Mutating a nanobody against a Bacteroidota esterase

The nanobody covers a surface of strands, loops and part of a helix on an esterase family protein from Bacteroidota. All structures and outcomes here are computed rather than measured, with each effect judged by comparing predicted interfaces.

Target sequence: MYYQELTRGMAITDEVLTIHSTFLNREVTCSLLVPESLDELNKISLLLLNDGQELENLKLKTTLENLYNNQQIVPVLVAAIHANEERIQEYGVSGTPDFKGRGSKASAYTSFITQELLPKLQELVGLKTFNNIAFAGFSLGGLSALDIVWNNPQMFNKAGAFSGSFWWRSKDLNDGYDEAQDRIMHKMIGQKKHQPGLKFWFQTGTKDETADRNHNGIIDSLDDTVDLIKTLRHKGYDAWKDIQYLEVVNGQHNIETWSKAMPKFLRWAFSK

Starting nanobody: EVQLVESGGGLVQAGGSLRLSCVASGITFSKFPVAWYRQPPGNERDWVATILGRSTLYADSVKGRFTVSRDNAKNTLYLQMNSLEPEDTATYYCWDANNDIWGQGTLVTVSS

Modelled complex:
Amino acid sequence: MYYQELTRGMAITDEVLTIHSTFLNREVTCSLLVPESLDELNKISLLLLNDGQELENLKLKTTLENLYNNQQIVPVLVAAIHANEERIQEYGVSGTPDFKGRGSKASAYTSFITQELLPKLQELVGLKTFNNIAFAGFSLGGLSALDIVWNNPQMFNKAGAFSGSFWWRSKDLNDGYDEAQDRIMHKMIGQKKHQPGLKFWFQTGTKDETADRNHNGIIDSLDDTVDLIKTLRHKGYDAWKDIQYLEVVNGQHNIETWSKAMPKFLRWAFSK
Amino acid sequence: EVQLVESGGGLVQAGGSLRLSCVASGITFSKFPVAWYRQPPGNERDWVATILGRSTLYADSVKGRFTVSRDNAKNTLYLQMNSLEPEDTATYYCWDANNDIWGQGTLVTVSS
Repeated sequence: MYYQELTRGMAITDEVLTIHSTFLNREVTCSLLVPESLDELNKISLLLLNDGQELENLKLKTTLENLYNNQQIVPVLVAAIHANEERIQEYGVSGTPDFKGRGSKASAYTSFITQELLPKLQELVGLKTFNNIAFAGFSLGGLSALDIVWNNPQMFNKAGAFSGSFWWRSKDLNDGYDEAQDRIMHKMIGQKKHQPGLKFWFQTGTKDETADRNHNGIIDSLDDTVDLIKTLRHKGYDAWKDIQYLEVVNGQHNIETWSKAMPKFLRWAFSK
Repeated sequence: EVQLVESGGGLVQAGGSLRLSCVASGITFSKFPVAWYRQPPGNERDWVATILGRSTLYADSVKGRFTVSRDNAKNTLYLQMNSLEPEDTATYYCWDANNDIWGQGTLVTVSS
């Protein structure tokens, strides 16, 4: 009853947080979507979102308002982190550039998130705690979010990847490429032990791309994502409790598909 | 150039009220998170209240007694302090999270 009134008709305020990052050697713009009445909570749900420059195109504010009006999620503070022209160098897998040297600043981006952004957000909310932190992104931003969550389980609870760039590889296809050894994310997760408390959400579109490296009739983005889910299950993550997978029939590699999938991610991450 | 100036501190009897002000110059408060902190004598700086969006967040020790607000036309952050207790004695600071800037502080002394 009281909870219902807390979310119904809840207004969301847009704010901007600009942080000078010593790790990235630049000003980073972070768009905040702030639900009213966070002060009634001792524990705050937080969504970090890569590609914050796309926030309006995602229609995320409207999506959240609809979910609040239908009482489907708890209040969530959103911090949407803007990329700039360094996106392809700052996203990726920390410490492991791809075969073209892309993602060379991924370690610096992780340090910005963990040592500059999260502490600043904590300062804003004082003694309250972030008890449920999800980090999500799209394409290369999904790879980046998963990498950061996987390697910082003490700080994060959930990763969300929409059309994640899990093709990210250490060798070109023509250079002795081995699917089992050269997909960087699959290898990294395969080499680490189960980290209790992490949960994962994945989305693919059946028209996300046309490539089919192994000629099995399934496009690479679906194959790469399903293989990553298998890797996580082998690490001991429960397909029922710990992993959610959404395959969007006719979904494409675009904002429209991701925006339509977003309500399902938000319900999974932030339902009661 | 960017400057925060607190005012409104002073000596007050327990049970009394004060209204603190923080006037900003060189920045505009209306789109940024802003906060009040306090430093009791001989102690660390403690968080008091934050305006984040339209939400107002309070430390448990001041909830129900203190009210934070902002006046965008005057570029001013306020802290209304009611039912003051001797434990509220501190230097009060405003903080601009976006620029990571603190004011010089205003002393509040609550006598029993």

On the target, the site includes the strand from Thr13 to Ile19, the strand and loop from Leu32 to Leu38, and the helix bearing Lys120, Glu123, Leu124 and Val125. Residues are numbered sequentially along each chain, not by an antibody scheme.

1. How does binding change with Thr50Asp/Arg54Lys/Asp100Arg? Predicted binding deteriorates sharply from the starting design, and no reliable pose emerges. Originally, binder Thr50 and Arg54 in CDR2 hydrogen-bond to target Leu124 and Thr13, while Asp100 in CDR3 forms a salt bridge with target Lys120. Putting an acid beside leucine and arginine beside lysine could both be costly, but the effects cannot be separated.

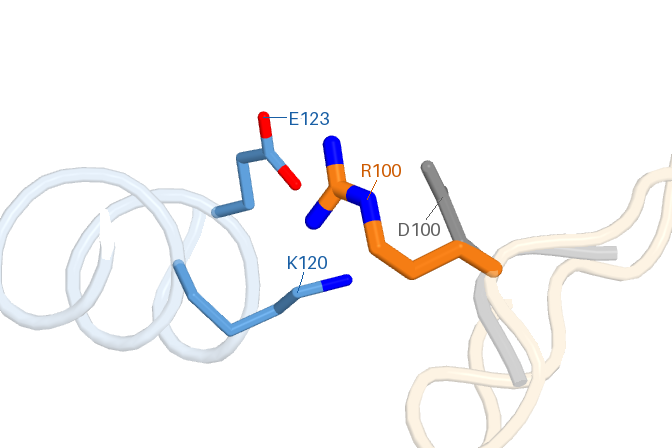
Asp100Arg is laid onto the earlier pose near target Lys120 and Glu123, with the old side chain gray, the new one orange and target residues blue. Dashes in these pictures mark polar contacts in a single prediction; the text counts only contacts that most of the models share.

2. Which way does binding move with Leu52Tyr/Arg54Asn? Steeply downward in the prediction, leaving the nanobody's placement uncertain. In the starting CDR2, Leu52 nestles against target Val34, Leu38 and Leu77. A larger ring with a polar tip may fit this hydrophobic patch poorly, though Arg54Asn could also contribute.

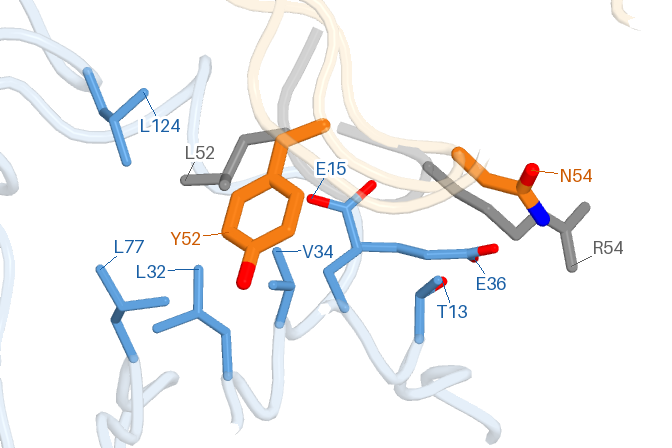
Leu52Tyr/Arg54Asn is overlaid on the earlier pose near target Thr13, Val34 and Leu77.

3. Should Leu52Tyr/Asn98Trp/Asp100Leu be avoided? Yes, modelled binding drops heavily, with no dependable pose. Besides placing tyrosine at the same patch, this candidate removes two polar CDR3 side chains: Asn98, which hydrogen-bonds to the backbone of target Thr18, and Asp100, the partner of target Lys120. Any of the three mutations could be responsible.

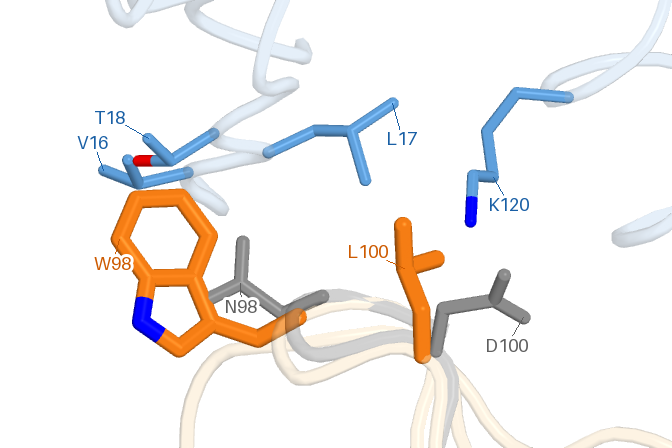
Asn98Trp/Asp100Leu is overlaid on the earlier pose beside target Val16, Leu17, Thr18 and Lys120.

4. Does binding rise after Leu52Ala/Gly53Ser/Asn98Arg? No, it is predicted to fall a long way, and the pose becomes unreliable. Alanine offers the target's hydrophobic patch much less surface than leucine. Serine might also disturb the CDR2 backbone where Gly53 hydrogen-bonds to target Glu15, and arginine might crowd target Thr18, but no mutation is isolated.

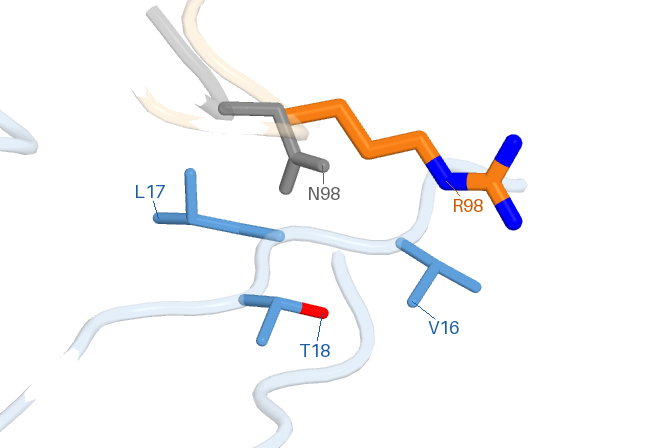
Asn98Arg is shown with target Val16, Leu17 and Thr18.

5. Before Leu52Val/Arg54Tyr/Asn98Asp goes on an order sheet, does it hurt binding? Yes, computed binding suffers greatly, and no convincing complex forms. Valine keeps binder position 52 hydrophobic but may not reach leucine's partners. The other mutations bring a ring near target Thr13 and a negative charge near the backbone of target Thr18, so the cause stays open.

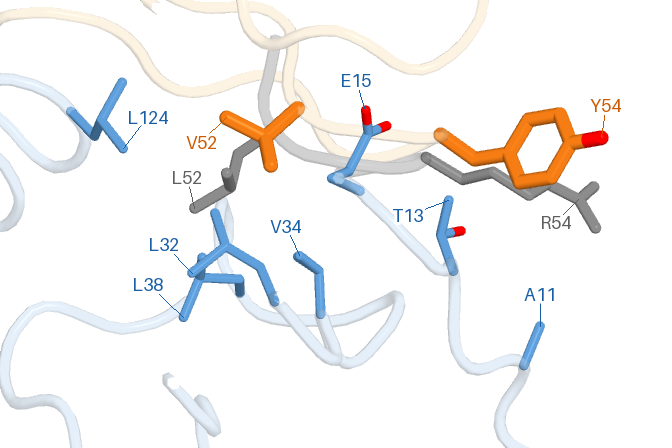
Leu52Val/Arg54Tyr is shown near target Thr13, Glu15, Val34 and Leu38.

6. What change in binding comes with Leu57Ile/Trp95Tyr? No clear change is predicted, so the starting design stays. In CDR2, Ile57 keeps leucine's contacts with target Val125 and Lys128 but loses target Leu38 and Asp39. In CDR3, Tyr95 trades tryptophan's broad contact with the helix for a hydrogen bond to target Lys120. Binder Ala97 loses its own bond to that lysine, while binder Lys63 no longer sits near the like charge of target Lys128. Gains and losses may cancel.

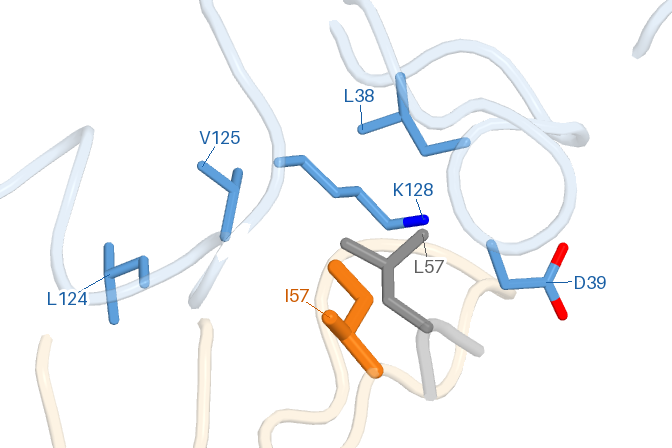
Leu57Ile is shown with target Leu38, Asp39, Val125 and Lys128.

7. In which direction does Leu52Gly/Leu57Pro/Tyr58Trp move binding? Far downward in the model, with no trustworthy pose. Both CDR2 leucines that lie against the target are replaced, along with binder Tyr58, which has no steady contact. Glycine removes a side chain and proline restricts the backbone, so packing and loop shape may both suffer.

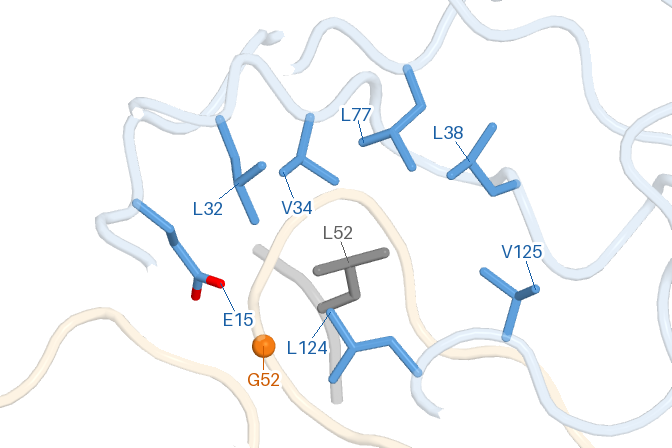
Leu52Gly is overlaid on the earlier pose among target Val34, Leu38 and Leu77.

8. Is Phe32Val a mutation to avoid? No, it boosts predicted binding and is carried forward. This CDR1 position only grazes target Glu15 and Val16, before and after. The changes lie elsewhere: binder Asn98 gains a hydrogen bond to the backbone of target Val16 and contact with target Leu17, while binder Thr50 and Ala97 lose packing against target Leu124. The smaller side chain may let the loops settle differently along the strand.

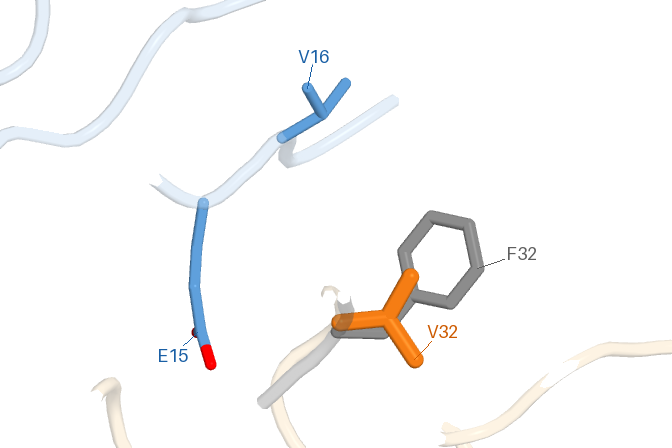
Phe32Val is shown beside target Glu15 and Val16.

9. Does Pro33Phe/Leu57Ala raise binding? No, predicted binding falls far below the best design so far, and the pose is uncertain. Pro33 in CDR1 rests on target Leu124, and binder Leu57 meets target Leu38, Asp39 and Lys128. Phenylalanine may overfill the first site while alanine leaves a gap at the second.

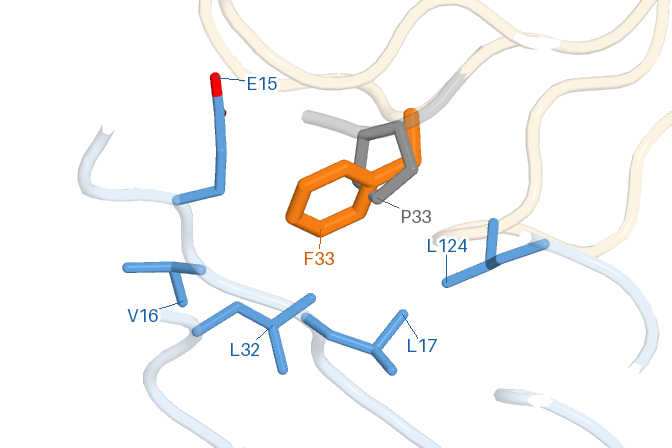
Pro33Phe is shown among target Glu15, Leu17, Leu32 and Leu124.

10. Before Pro33Tyr is ordered, does it harm binding? Yes, modelled binding suffers severely, and this mutation alone leaves no reliable pose. Where the binder's compact proline meets target Leu124, there may be too little room for a rigid aromatic ring. That reading also fits the phenylalanine candidate.

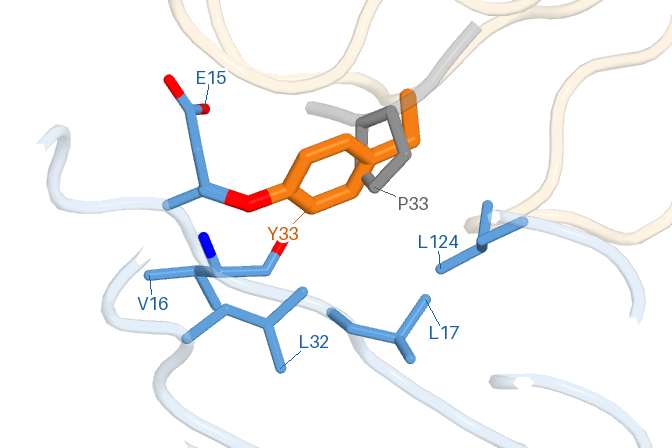
Pro33Tyr is shown among target Glu15, Leu17, Leu32 and Leu124.

11. How does binding respond to Lys31Arg? The prediction shows no real change, and the mutation is not kept. This CDR1 residue hydrogen-bonds to target Val16 backbone to backbone, and arginine preserves both that bond and the positive charge, which probably explains the level result.

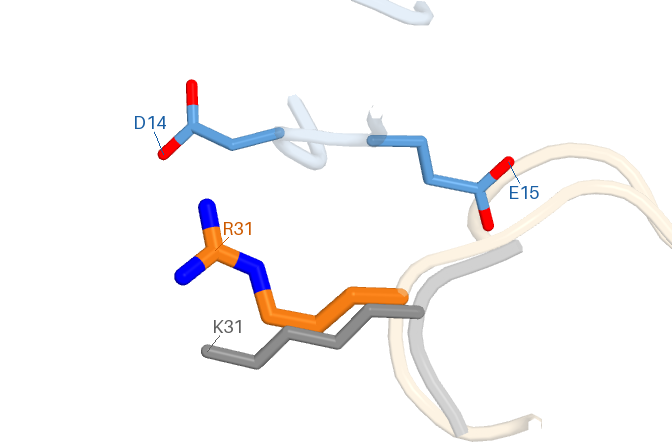
Lys31Arg is shown near target Asp14 and Glu15.

12. Which way does Asn98Ser take binding? Upward in the prediction, so it joins Phe32Val in the best design so far. Binder Asn98 hydrogen-bonds to the backbone at target Val16 and Thr18 and touches target Leu17. Serine gives up the first bond, keeps the other contacts and adds packing against target Thr18. A shorter polar side chain may sit more snugly on the strand, even though binder Leu57 loses target Leu38 and binder Trp95 loses target Leu124.

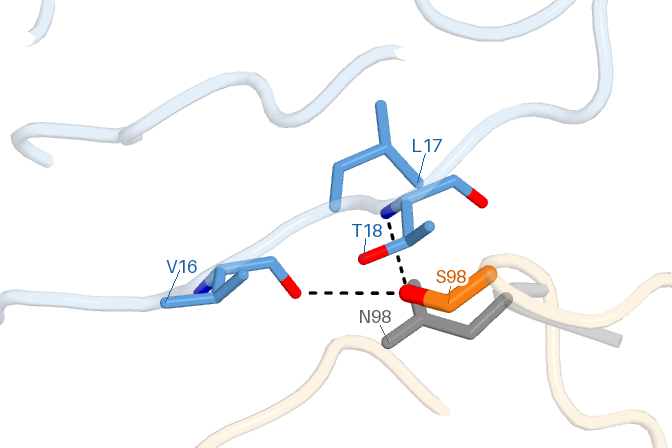
Asn98Ser is shown against target Val16, Leu17 and Thr18.

13. Should a designer steer clear of Leu52Ile/Ser55Leu? No, the pair boosts computed binding, and both are kept. Binder Ile52 holds on to target Val34 and exchanges target Leu38 for Glu15. Also in CDR2, Leu55 replaces serine's hydrogen bonds to the target loop's backbone with packing against target Val34, Ser37 and Leu38. Binder Trp47, Thr50 and Trp95 gain contacts on the helix, while binder Leu57 loses target Asp39 and Lys128. Better hydrophobic coverage is a plausible reason, though neither mutation can be credited alone.

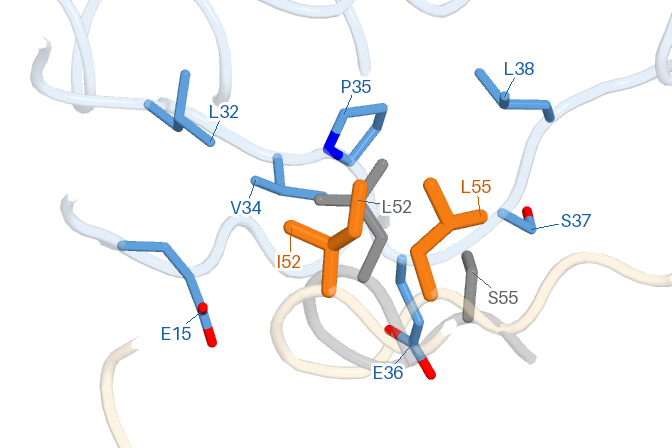
Leu52Ile/Ser55Leu is shown with target Glu15, Val34, Ser37 and Leu38.

14. Does binding go up after Tyr58Phe? No, it is predicted to stay flat, and tyrosine remains. Either ring at this CDR2 position only brushes target Leu41, so the hydroxyl appears to matter little to the interface.

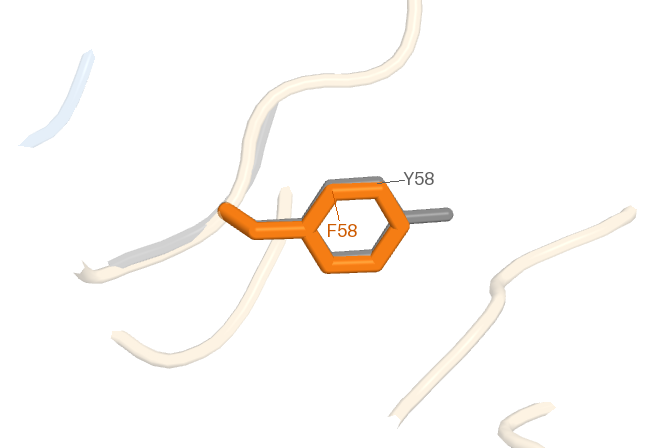
Tyr58Phe is shown with no target residue close enough to draw.

15. If Pro33Leu goes into an order, does binding suffer? No, the mutation is predicted to help and is carried forward. Binder Leu33 keeps proline's contact with target Leu124 and also reaches target Glu15 and Leu17, bridging helix and strand. Its flexible, branched side chain may fill space that aromatic rings cannot fit. The gain comes despite losing binder Lys31's backbone bond to target Val16 and framework Arg70's salt bridge to target Glu15.

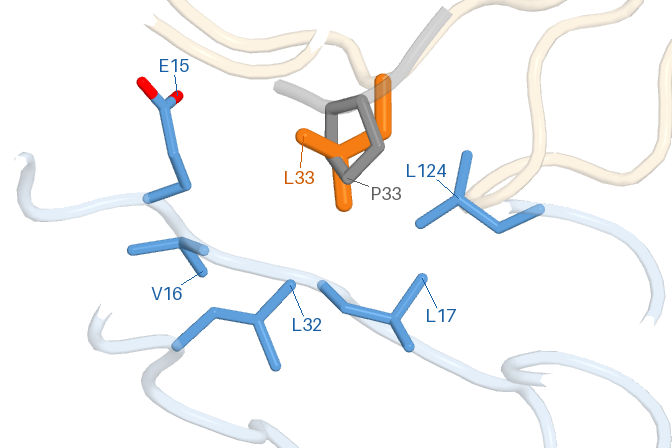
Pro33Leu is shown among target Glu15, Leu17, Leu32 and Leu124.

16. What happens to binding with Leu55Tyr? Modelled binding deteriorates sharply, leaving no credible pose, so leucine stays. Binder Leu55 lies against target Val34, Glu36, Ser37 and Leu38. Since both serine and leucine are accommodated here, tyrosine's long, rigid ring is probably too bulky for this loop.

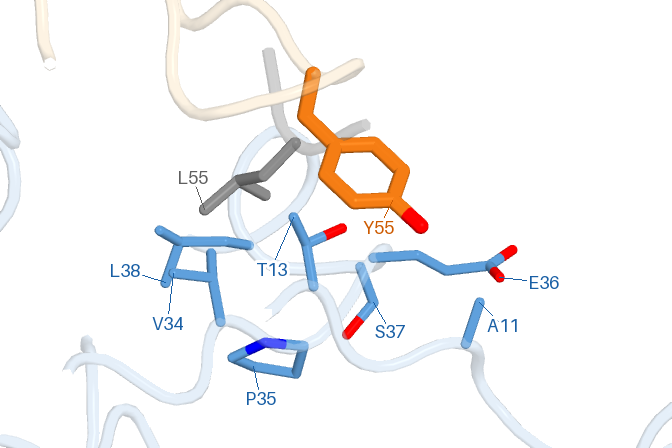
Leu55Tyr is shown beside the target stretch from Val34 to Leu38.

17. Where does binding move with Thr28Pro/Asn99Arg/Asp100Asn? Upward in the prediction, and all three mutations are kept. Binder positions 28 in CDR1 and 99 in CDR3 make no steady target contact before or after. Binder Asn100 only skims target Lys120, giving up aspartate's salt bridge, while binder Arg54 gains contact with target Ala11. These contacts do not explain the improvement, but the salt bridge is evidently dispensable in this combination.

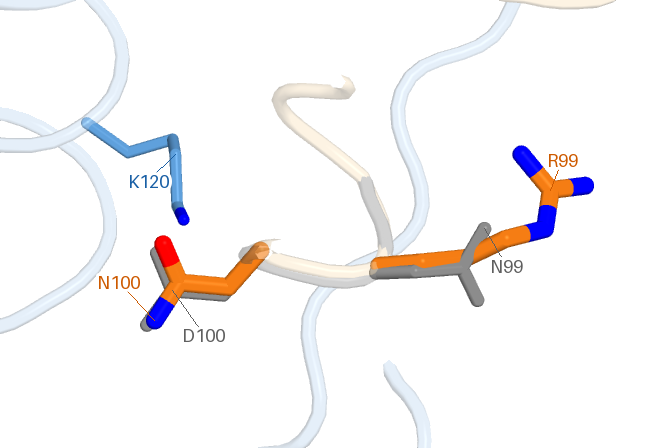
Asn99Arg/Asp100Asn is shown near target Lys120.

The best design overall is candidate 17, which carries Thr28Pro/Phe32Val/Pro33Leu/Leu52Ile/Ser55Leu/Asn98Ser/Asn99Arg/Asp100Asn. It is predicted to bind far better than the starting design, with a confidently modelled interface.

Final sequence: EVQLVESGGGLVQAGGSLRLSCVASGIPFSKVLVAWYRQPPGNERDWVATIIGRLTLYADSVKGRFTVSRDNAKNTLYLQMNSLEPEDTATYYCWDASRNIWGQGTLVTVSS

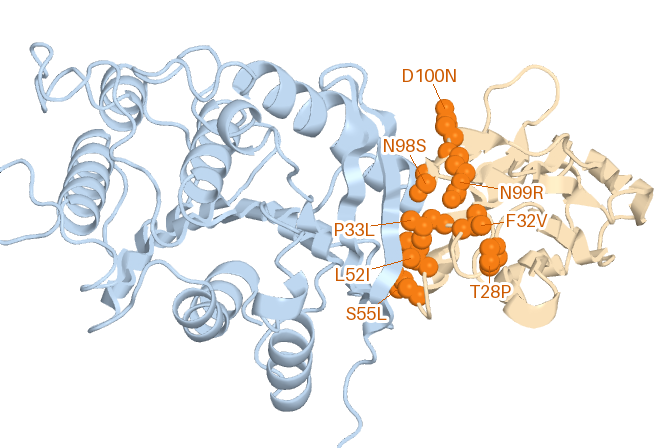
The whole final complex shows the target in pale blue and the binder in pale orange, with side chains that differ from the start as orange spheres.

What does this target want from a binder? The predictions favor medium-sized aliphatic side chains at the core: binder Leu33 between target Leu17 and Leu124, binder Ile52 against target Val34 and Leu124, and binder Leu55 along the target stretch from Val34 to Leu38. Binder Trp47, Thr50, Leu57 and Trp95 add packing on the helix. At binder position 32, valine is favored over phenylalanine, apparently through an indirect effect.

Around that core, the favored design makes hydrogen bonds. Binder Tyr37, Thr50 and the small, polar Ser98 reach the backbone of target Glu123, Leu124 and Thr18, respectively. The binder's backbone at Gly53 and Ala97 engages target Glu15 and Lys120, and neither starting salt bridge survives.

The predictions argue most directly against tyrosine at binder positions 33 and 55. Phenylalanine at binder position 33, and tyrosine, valine, alanine or glycine at 52, are also suspect, although they appear only alongside other mutations. Overall, the modelled site favors leucine or isoleucine at these three positions over aromatic rings.